# Mutational analysis of a minibinder against a metal-dependent hydrolase

The target was a metal-dependent hydrolase from Armatimonadota.

Target sequence: MMVSVHAAVGAGVGARAKRPGAALAAGVISHLLCDLAPHRDYALPIEAPLALAVFLYLVGRYGPRSPQFWGAVGAVLPDAENALVIAGAFPQEKTIFPTHNEAAPWFLGHGRKVRSPLPQIILAALALWLAEKGRAM

Starting binder sequence: DAIVDRLVRLALIYVKNTMINVKKREKDDDEDDEEKREYYRITKVILKLNLIALRELLKRYDNDDAKETIKMIIKILRRI

In silico complex, binder last:
């Protein structure tokens, strides 16, 4: 799933957490679930700055110590291994996240590629709405 | 504060560089390539999203140099 959508979903689920560590963990778990859903991915020049916009929004609205922000951080962390593979610093066959390495015995699957980004946009909008509803405390 | 400053710096670099690329495209681009047109449209949307997010962030985190830079970029972007 797009990195920006992962960040938005992480913020939504993270907003439910009482502590930053719990928000981060919820974000990581949300990454797994989102990777199983049908989705569209874009190249890094599109995904990276879109994720940046989401993080700017989260920091500006909730602050860098918020459960929304830490949930978003957790949700994008699993893609760090993919970023290293793209940069040439890490071999694909050594990726460990359950939805990233088809050759691994612990591979859980990965969602089908679809052409439309609309389901992901709707999911991100809902997730950000849920992040706002969790702001009350 | 270090996290906020790093994000603002990254966003300003992105916005400045992307503005240059968008202006080049409008001058020299071949409009026959449908894939390039889609990329260009998406890039404009992302540029606007980053500018909006930066403006909101800077309401709470004072940075005069960043505010002036964003004002200039928004002014130029309105002409595009």
């Amino acid at each position: 799933m797009m990195v920006s959508v992962h960040a938005a979903v992480g913020a939504g689920v993270g907003a439910r957490a009482k502590r930053p560590g719990a928000a981060l963990a919820a974000g990581v778990i949300s990454h797994l679930l989102c990777d199983l859903a049908p989705h569209r991915d874009y190249a890094l020049p599109i995904e990276a700055p879109l994720a940046l916009a989401v993080f700017l929004y989260l920091v500006g609205r909730y602050g860098p110590r918020s459960p929304q922000f830490w949930g978003a951080v957790g949700a994008v962390l699993p893609d760090a291994e993919n970023a290293l593979v793209i940069a040439g610093a890490f071999p694909q066959e050594k990726t460990i996240f359950p939805t990233h390495n088809e050759a691994a015995p612990w591979f859980l699957g990965h969602g089908r590629k679809v052409r439309s980004p609309l389901p992901q946009i709707i999911l991100a909008a809902l997730a950000l709405w849920l992040a706002e509803k969790g702001r009350a405390m | 504060d270090a996290i906020v400053d790093r994000l603002v710096r990254l966003a300003l670099i992105y916005v400045k560089n992307t503005m240059i690329n968008v202006k080049k495209r409008e001058k020299d681009d071949d409009e026959d390539d449908e894939e390039k047109r889609e990329y260009y449209r998406i890039t404009k949307v992302i540029l606007k999203l980053n500018l909006i997010a930066l403006r909101e962030l800077l309401k709470r985190y004072d940075n005069d140099d960043a505010k002036e830079t964003i004002k200039m970029i928004i002014k130029i972007l309105r002409r595009i």

All structures and outcomes described here were predicted rather than measured, and real binding may differ.

## 1. N50->W and R60->W

In binder helix 2, N50 hydrogen-bonded to the backbone of target P49 and lay against target A53, while R60 bonded to the backbone of target G60 and R61, near the like-charged R135. With tryptophan at both positions, the modelled interface deteriorated. No reliable pose emerged, perhaps because bulky rings could not replace those polar contacts.

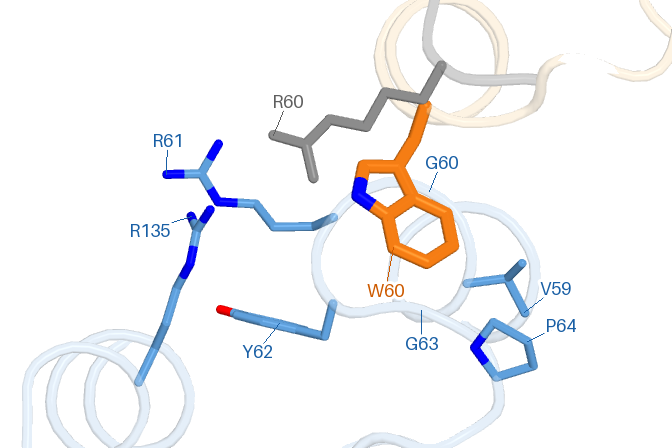
Binder R60->W, with the old side chain gray, the new one orange, and target V59 to P64 and R135 blue. These views use one predicted model apiece and draw its polar contacts as dashes; the text follows the consensus of the predictions, so the two can differ.

## 2. L54->G and R60->A

Binder L54, in helix 2, rested on target L56, and R60 supplied backbone hydrogen bonds. When both were truncated, the modelled interface deteriorated sharply. The binder's placement became uncertain; besides removing a contact, glycine may have loosened the helix.

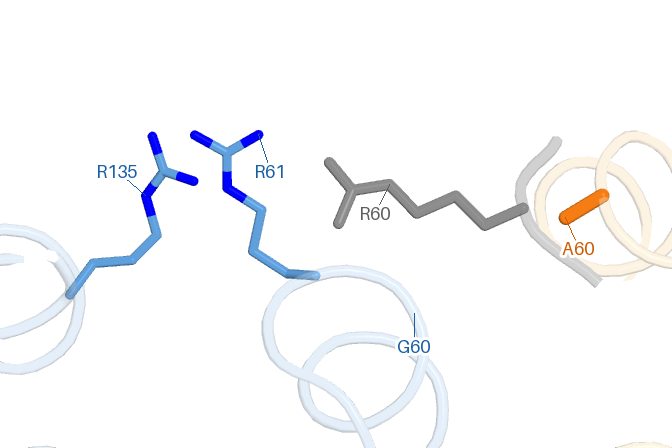
Binder R60->A beside target G60, R61 and R135.

## 3. L57->W and Y61->W

Binder L57, in helix 2, contacted target L56, V59 and G60, while the loop residue Y61 grazed target V59, G63 and P64. The modelled interface deteriorated greatly in this mutant, which lacked a dependable pose. A helix lying close to a target glycine may leave little room for tryptophan.

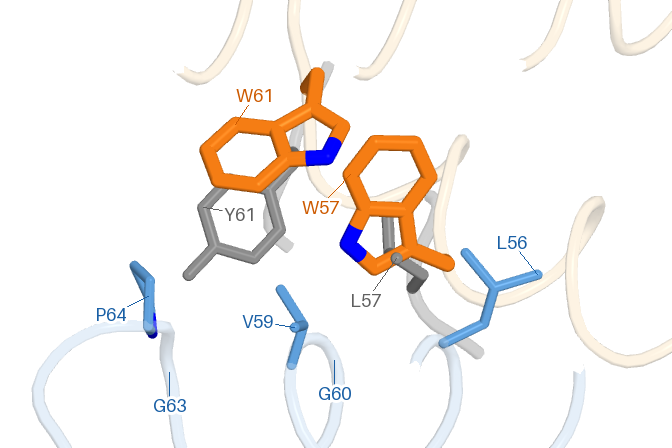
Binder L57->W and Y61->W with target L56, V59, G60, G63 and P64.

## 4. L49->V and Y61->L

Both binder residues were peripheral: L49 in helix 2 brushed target L50 and A53, and Y61 skimmed the region around target G63. The modelled interface deteriorated, and docking was unresolved. Such marginal contacts explained little, although valine suits helices less well than leucine.

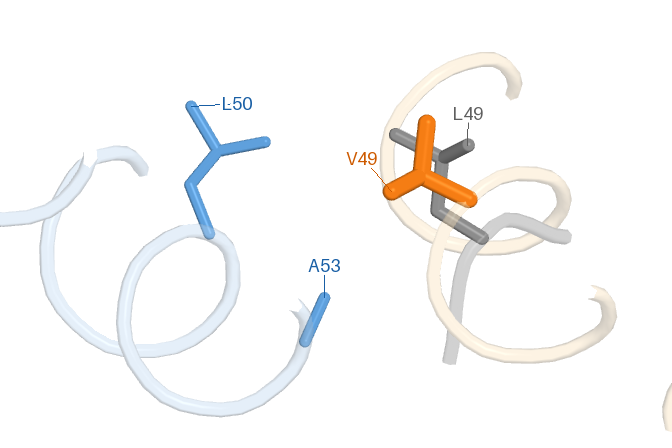
Binder L49->V near target L50 and A53.

## 5. D5->N and Y40->F

These mutations removed a charge from binder helix 1 and a hydroxyl from helix 2, at positions without persistent target contact. The modelled interface improved greatly, and this mutant became the working design. Neither new residue engaged the target, but binder L7 gained target L52 and binder L57 lost target V59. The benefit was presumably indirect and could not be assigned to either mutation.

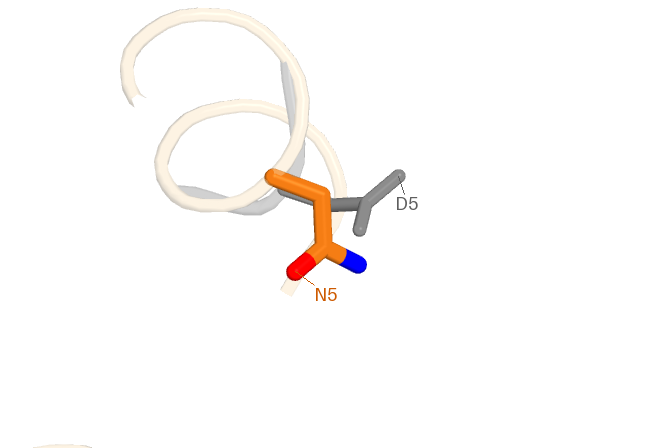
Binder D5->N, with no target residue near enough to show.

## 6. L10->M and R60->N

In the working design, L10 of helix 1 lay on target L52, and R60 bonded to target G60 and R61. The modelled interface deteriorated markedly. M10 still met target L52, whereas N60 kept only the bond to target G60. Asparagine's shorter reach or methionine's flexibility may have outweighed new contacts of binder Y39 with target I46 and binder L57 with target V59.

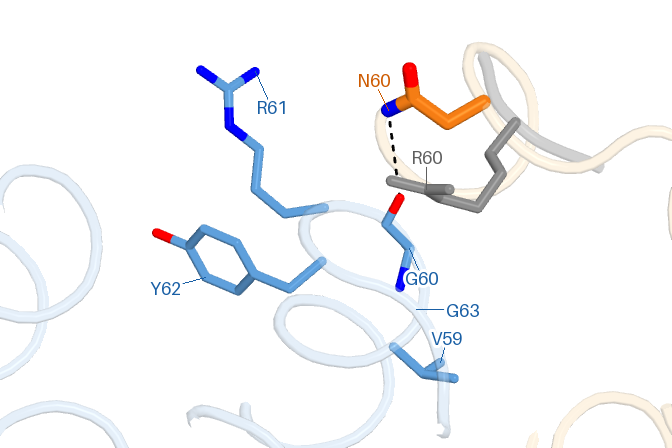
Binder R60->N alongside target V59 to G63.

## 7. L49->F and R60->Y

Aromatic rings replaced binder L49, at the fringe of target L50 and A53, and the backbone-bonding R60. A large deterioration of the modelled interface followed, with no credible pose. Tyrosine probably could not reproduce arginine's hydrogen bonds, though phenylalanine may also have contributed.

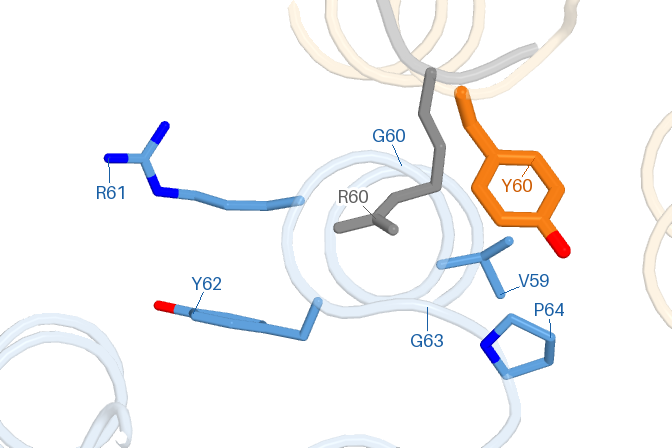
Binder R60->Y alongside target V59 to P64.

## 8. N50->W and A53->V

Binder N50 bonded to target P49, and binder A53, one helical turn along, nestled against target A53, L56 and Y57. On enlarging both, the modelled interface deteriorated severely. The complex could not be placed reliably, suggesting crowding at the middle of helix 2.

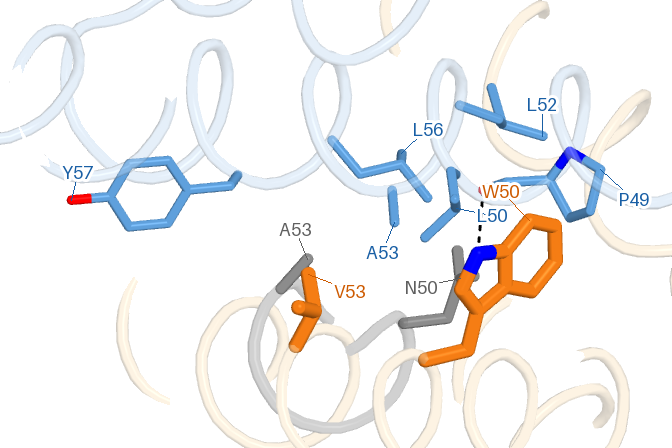
Binder N50->W and A53->V with target P49, L50, L52, A53, L56 and Y57.

## 9. I3->L and A11->K

In binder helix 1, I3 touched target F69, and A11 lay just within reach of target L52 and L56. Here the modelled interface deteriorated steeply, leaving the pose in doubt. Placing a charged lysine beside leucines was a plausible cause, although it was not tested alone.

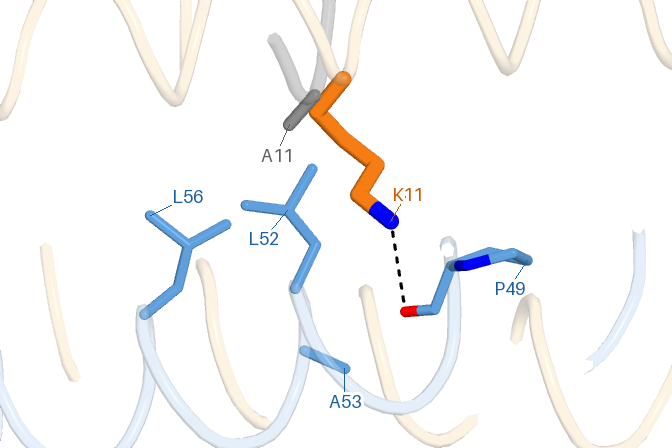
Binder A11->K near target P49, L52, A53 and L56.

## 10. D62->P and I74->L

Neither D62, in a binder loop, nor I74, in helix 3, had a lasting target contact. The modelled interface improved, and both mutations entered the working design. The new residues also stayed off the target, while binder D1 gained a salt bridge with target R65. Proline may have stiffened the loop, or leucine may have favored the helix.

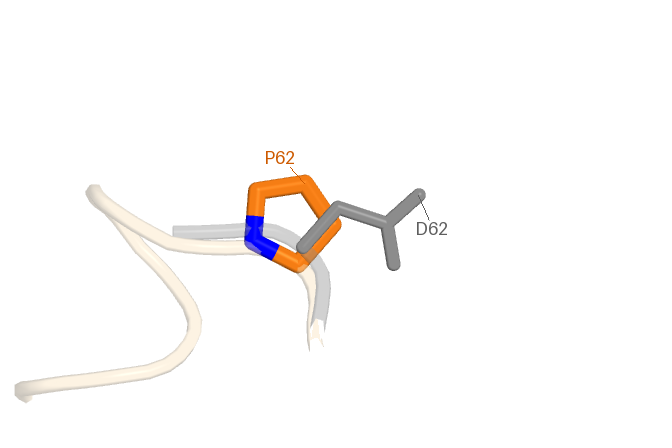
Binder D62->P, with no target residue in range.

## 11. R6->A and R60->N

Binder R6, in helix 1, had no consistent target partner, whereas R60 bonded to target G60 and R61. Replacing both arginines made the modelled interface deteriorate. A6 remained uninvolved, N60 bonded only to target G60, and the binder's D1 salt bridge disappeared. Any relief of repulsion from target R135 apparently did not compensate.

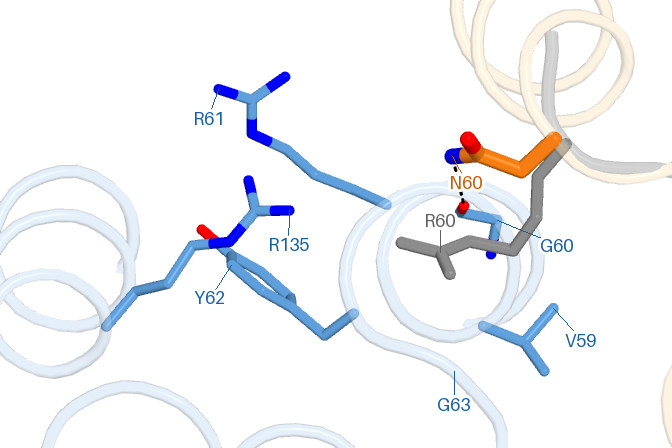
Binder R60->N with target V59 to G63 and R135.

## 12. L7->R and L57->A

Binder L7, in helix 1, sat among target L52, F55 and V59, and binder L57 covered target G60. The modelled interface deteriorated heavily, and no trustworthy arrangement was found. A charge in this hydrophobic patch and the loss of leucine's bulk at position 57 were both likely liabilities.

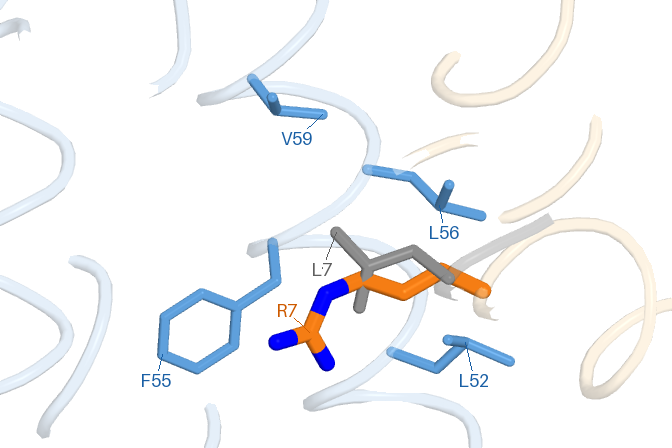
Binder L7->R among target L52, F55, L56 and V59.

## 13. I3->W and Y14->I

Along binder helix 1, I3 met target P64 and F69, and Y14 met target P49. The modelled interface was essentially unchanged in quality, so the working design was retained. Both replacements kept those partners, and W3 added target V59. Binder E56, L57 and R60 gained contacts around target V59 and G60, but binder L7 lost target F55 and V59, and the D1 salt bridge broke. Gains and losses seemingly cancelled.

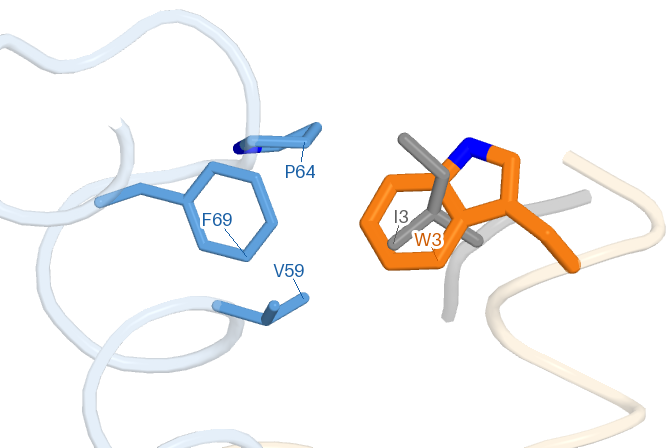
Binder I3->W with target V59, P64 and F69.

## 14. D1->S and K48->R

The binder's terminal D1 formed the salt bridge with target R65, while K48 in helix 2 had no regular target contact. The modelled interface improved, making this mutant the working design. S1 only grazed target P64, and R48 found no stable partner. The salt bridge was evidently dispensable, but the contacts did not explain the gain.

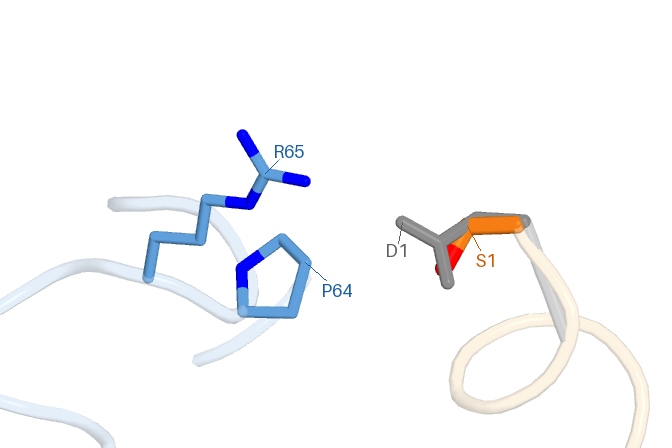
Binder D1->S near target P64 and R65.

## 15. L49->M and L54->Y

Binder L49 lightly touched target L50 and A53, and L54 leaned on target L56. The modelled interface deteriorated substantially. M49 engaged target L50, Y54 retained target L56, and other contacts appeared, yet binder V4 lost target V59 and binder Y61 shifted from target G60 to V59. The larger tyrosine may have disturbed how the helices sat.

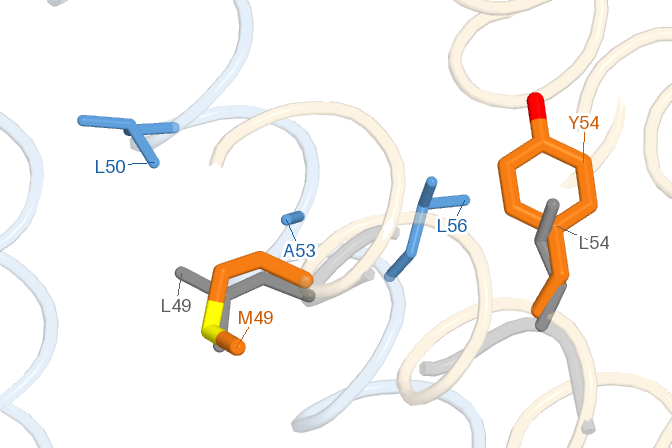
Binder L49->M and L54->Y with target L50, A53 and L56.

## 16. L7->I and L54->I

Isoleucine replaced binder L7, which contacted target L52, F55 and V59, and binder L54, which contacted target L56. The modelled interface deteriorated sharply. I7 moved to target L56, I54 disengaged, and binder I3, V4 and L10 lost contacts. New interactions, including a salt bridge from binder E38 to target R40, suggested a shifted pose. Side-chain branching thus appeared to matter even at equal size.

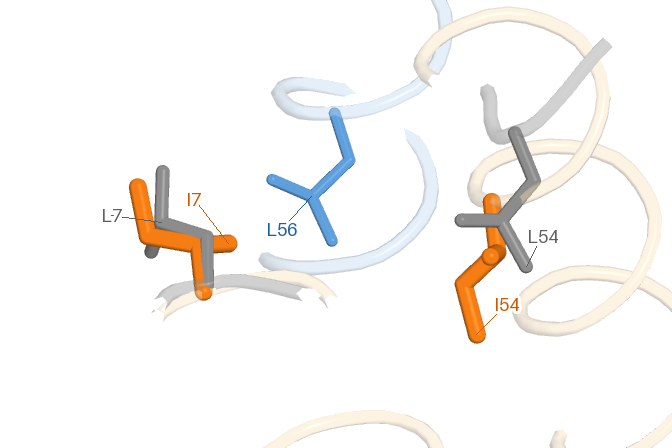
Binder L7->I and L54->I near target L56, with the old binder superposed on the new pose.

## 17. I46->D and E56->Y

In helix 2, binder I46 fitted against target I46, P49 and L50, while E56 lay along target Y57 and R61, forming a salt bridge with the latter. The modelled interface deteriorated greatly, with no well-defined pose. Burying a carboxylate and removing a charge pair could each have been responsible.

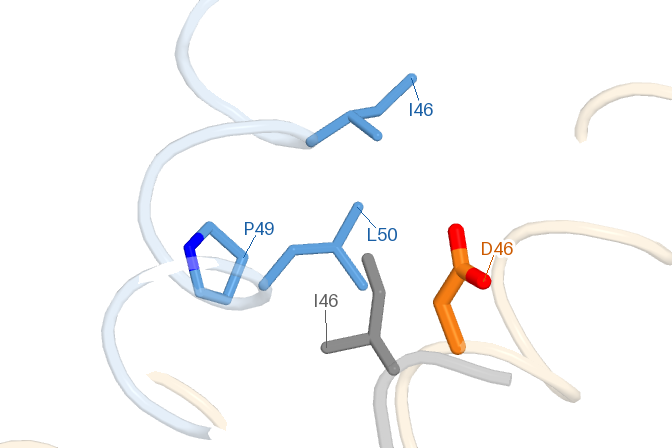
Binder I46->D with target I46, P49 and L50, the mutant superposed on the earlier design's pose.

## 18. N50->H and R60->N

Binder N50 bonded to the target backbone at P49, and R60 did so at G60 and R61. The modelled interface neither improved nor deteriorated appreciably, and the mutations were not kept. H50 lay against target P49 and A53 without the hydrogen bond, and N60 bonded only to target G60. Binder L7 lost target L52, and binder A53 lost target A53. Since the other R60->N mutants had fared worse, histidine may have compensated here, or their accompanying mutations may have caused those losses.

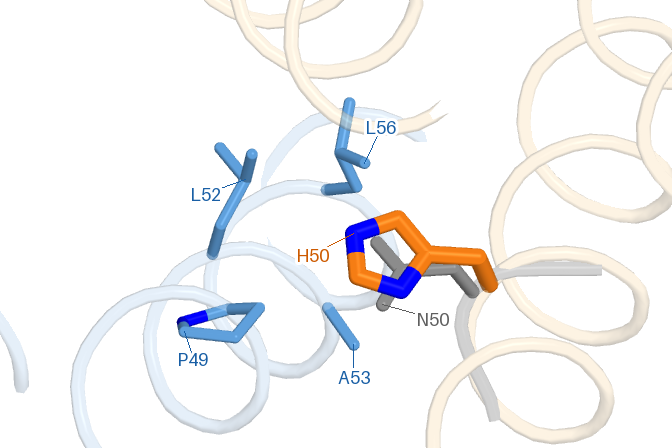
Binder N50->H with target P49, L52, A53 and L56.

## The resulting design and what the predictions favored

Mutant 14 was the best design, with a modelled interface greatly improved over the start. It carried D1->S, D5->N, Y40->F, K48->R, D62->P and I74->L.

Final binder sequence: SAIVNRLVRLALIYVKNTMINVKKREKDDDEDDEEKREYFRITKVILRLNLIALRELLKRYPNDDAKETIKMILKILRRI

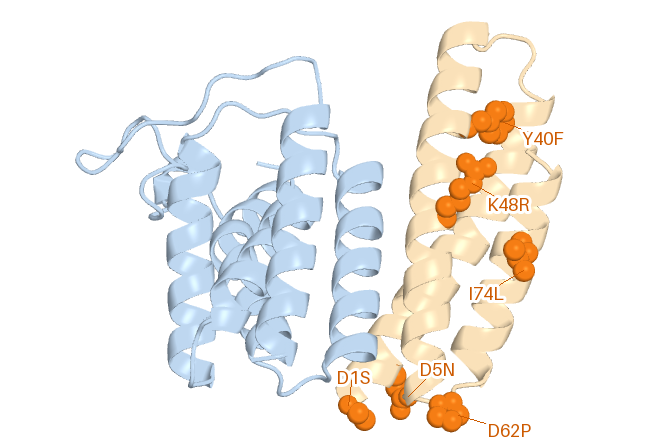
The final complex, with the target pale blue, the binder pale orange and the side chains that differ from the start as orange spheres.

Every retained mutation lay outside the main contact surface, and because mutations came in pairs, individual preferences remained inferences. The predictions favored hydrophobic side chains along the target helix from I46 to G60. Binder helix 1 supplied V4, L7 and L10 against target L52, F55 and V59, flanked by binder I3 and Y14, which together tolerated other hydrophobic residues. Helix 2 supplied I42 and I46 against the patch around target I46, a small A53 and L54 against target L56, and L57 over target G60.

Polar binder residues completed the favored surface: N50 and R60 donated hydrogen bonds to the target backbone, and E56 paired with target R61. Histidine at 50 with asparagine at 60 was a comparable alternative. The predictions argued against charges at binder positions 7, 11 and 46, tryptophan at 50 or 57, aromatic rings at 60, and replacing the leucines at 7 and 54, even with isoleucine. They favored preserving this closely fitted face and varying the positions around it.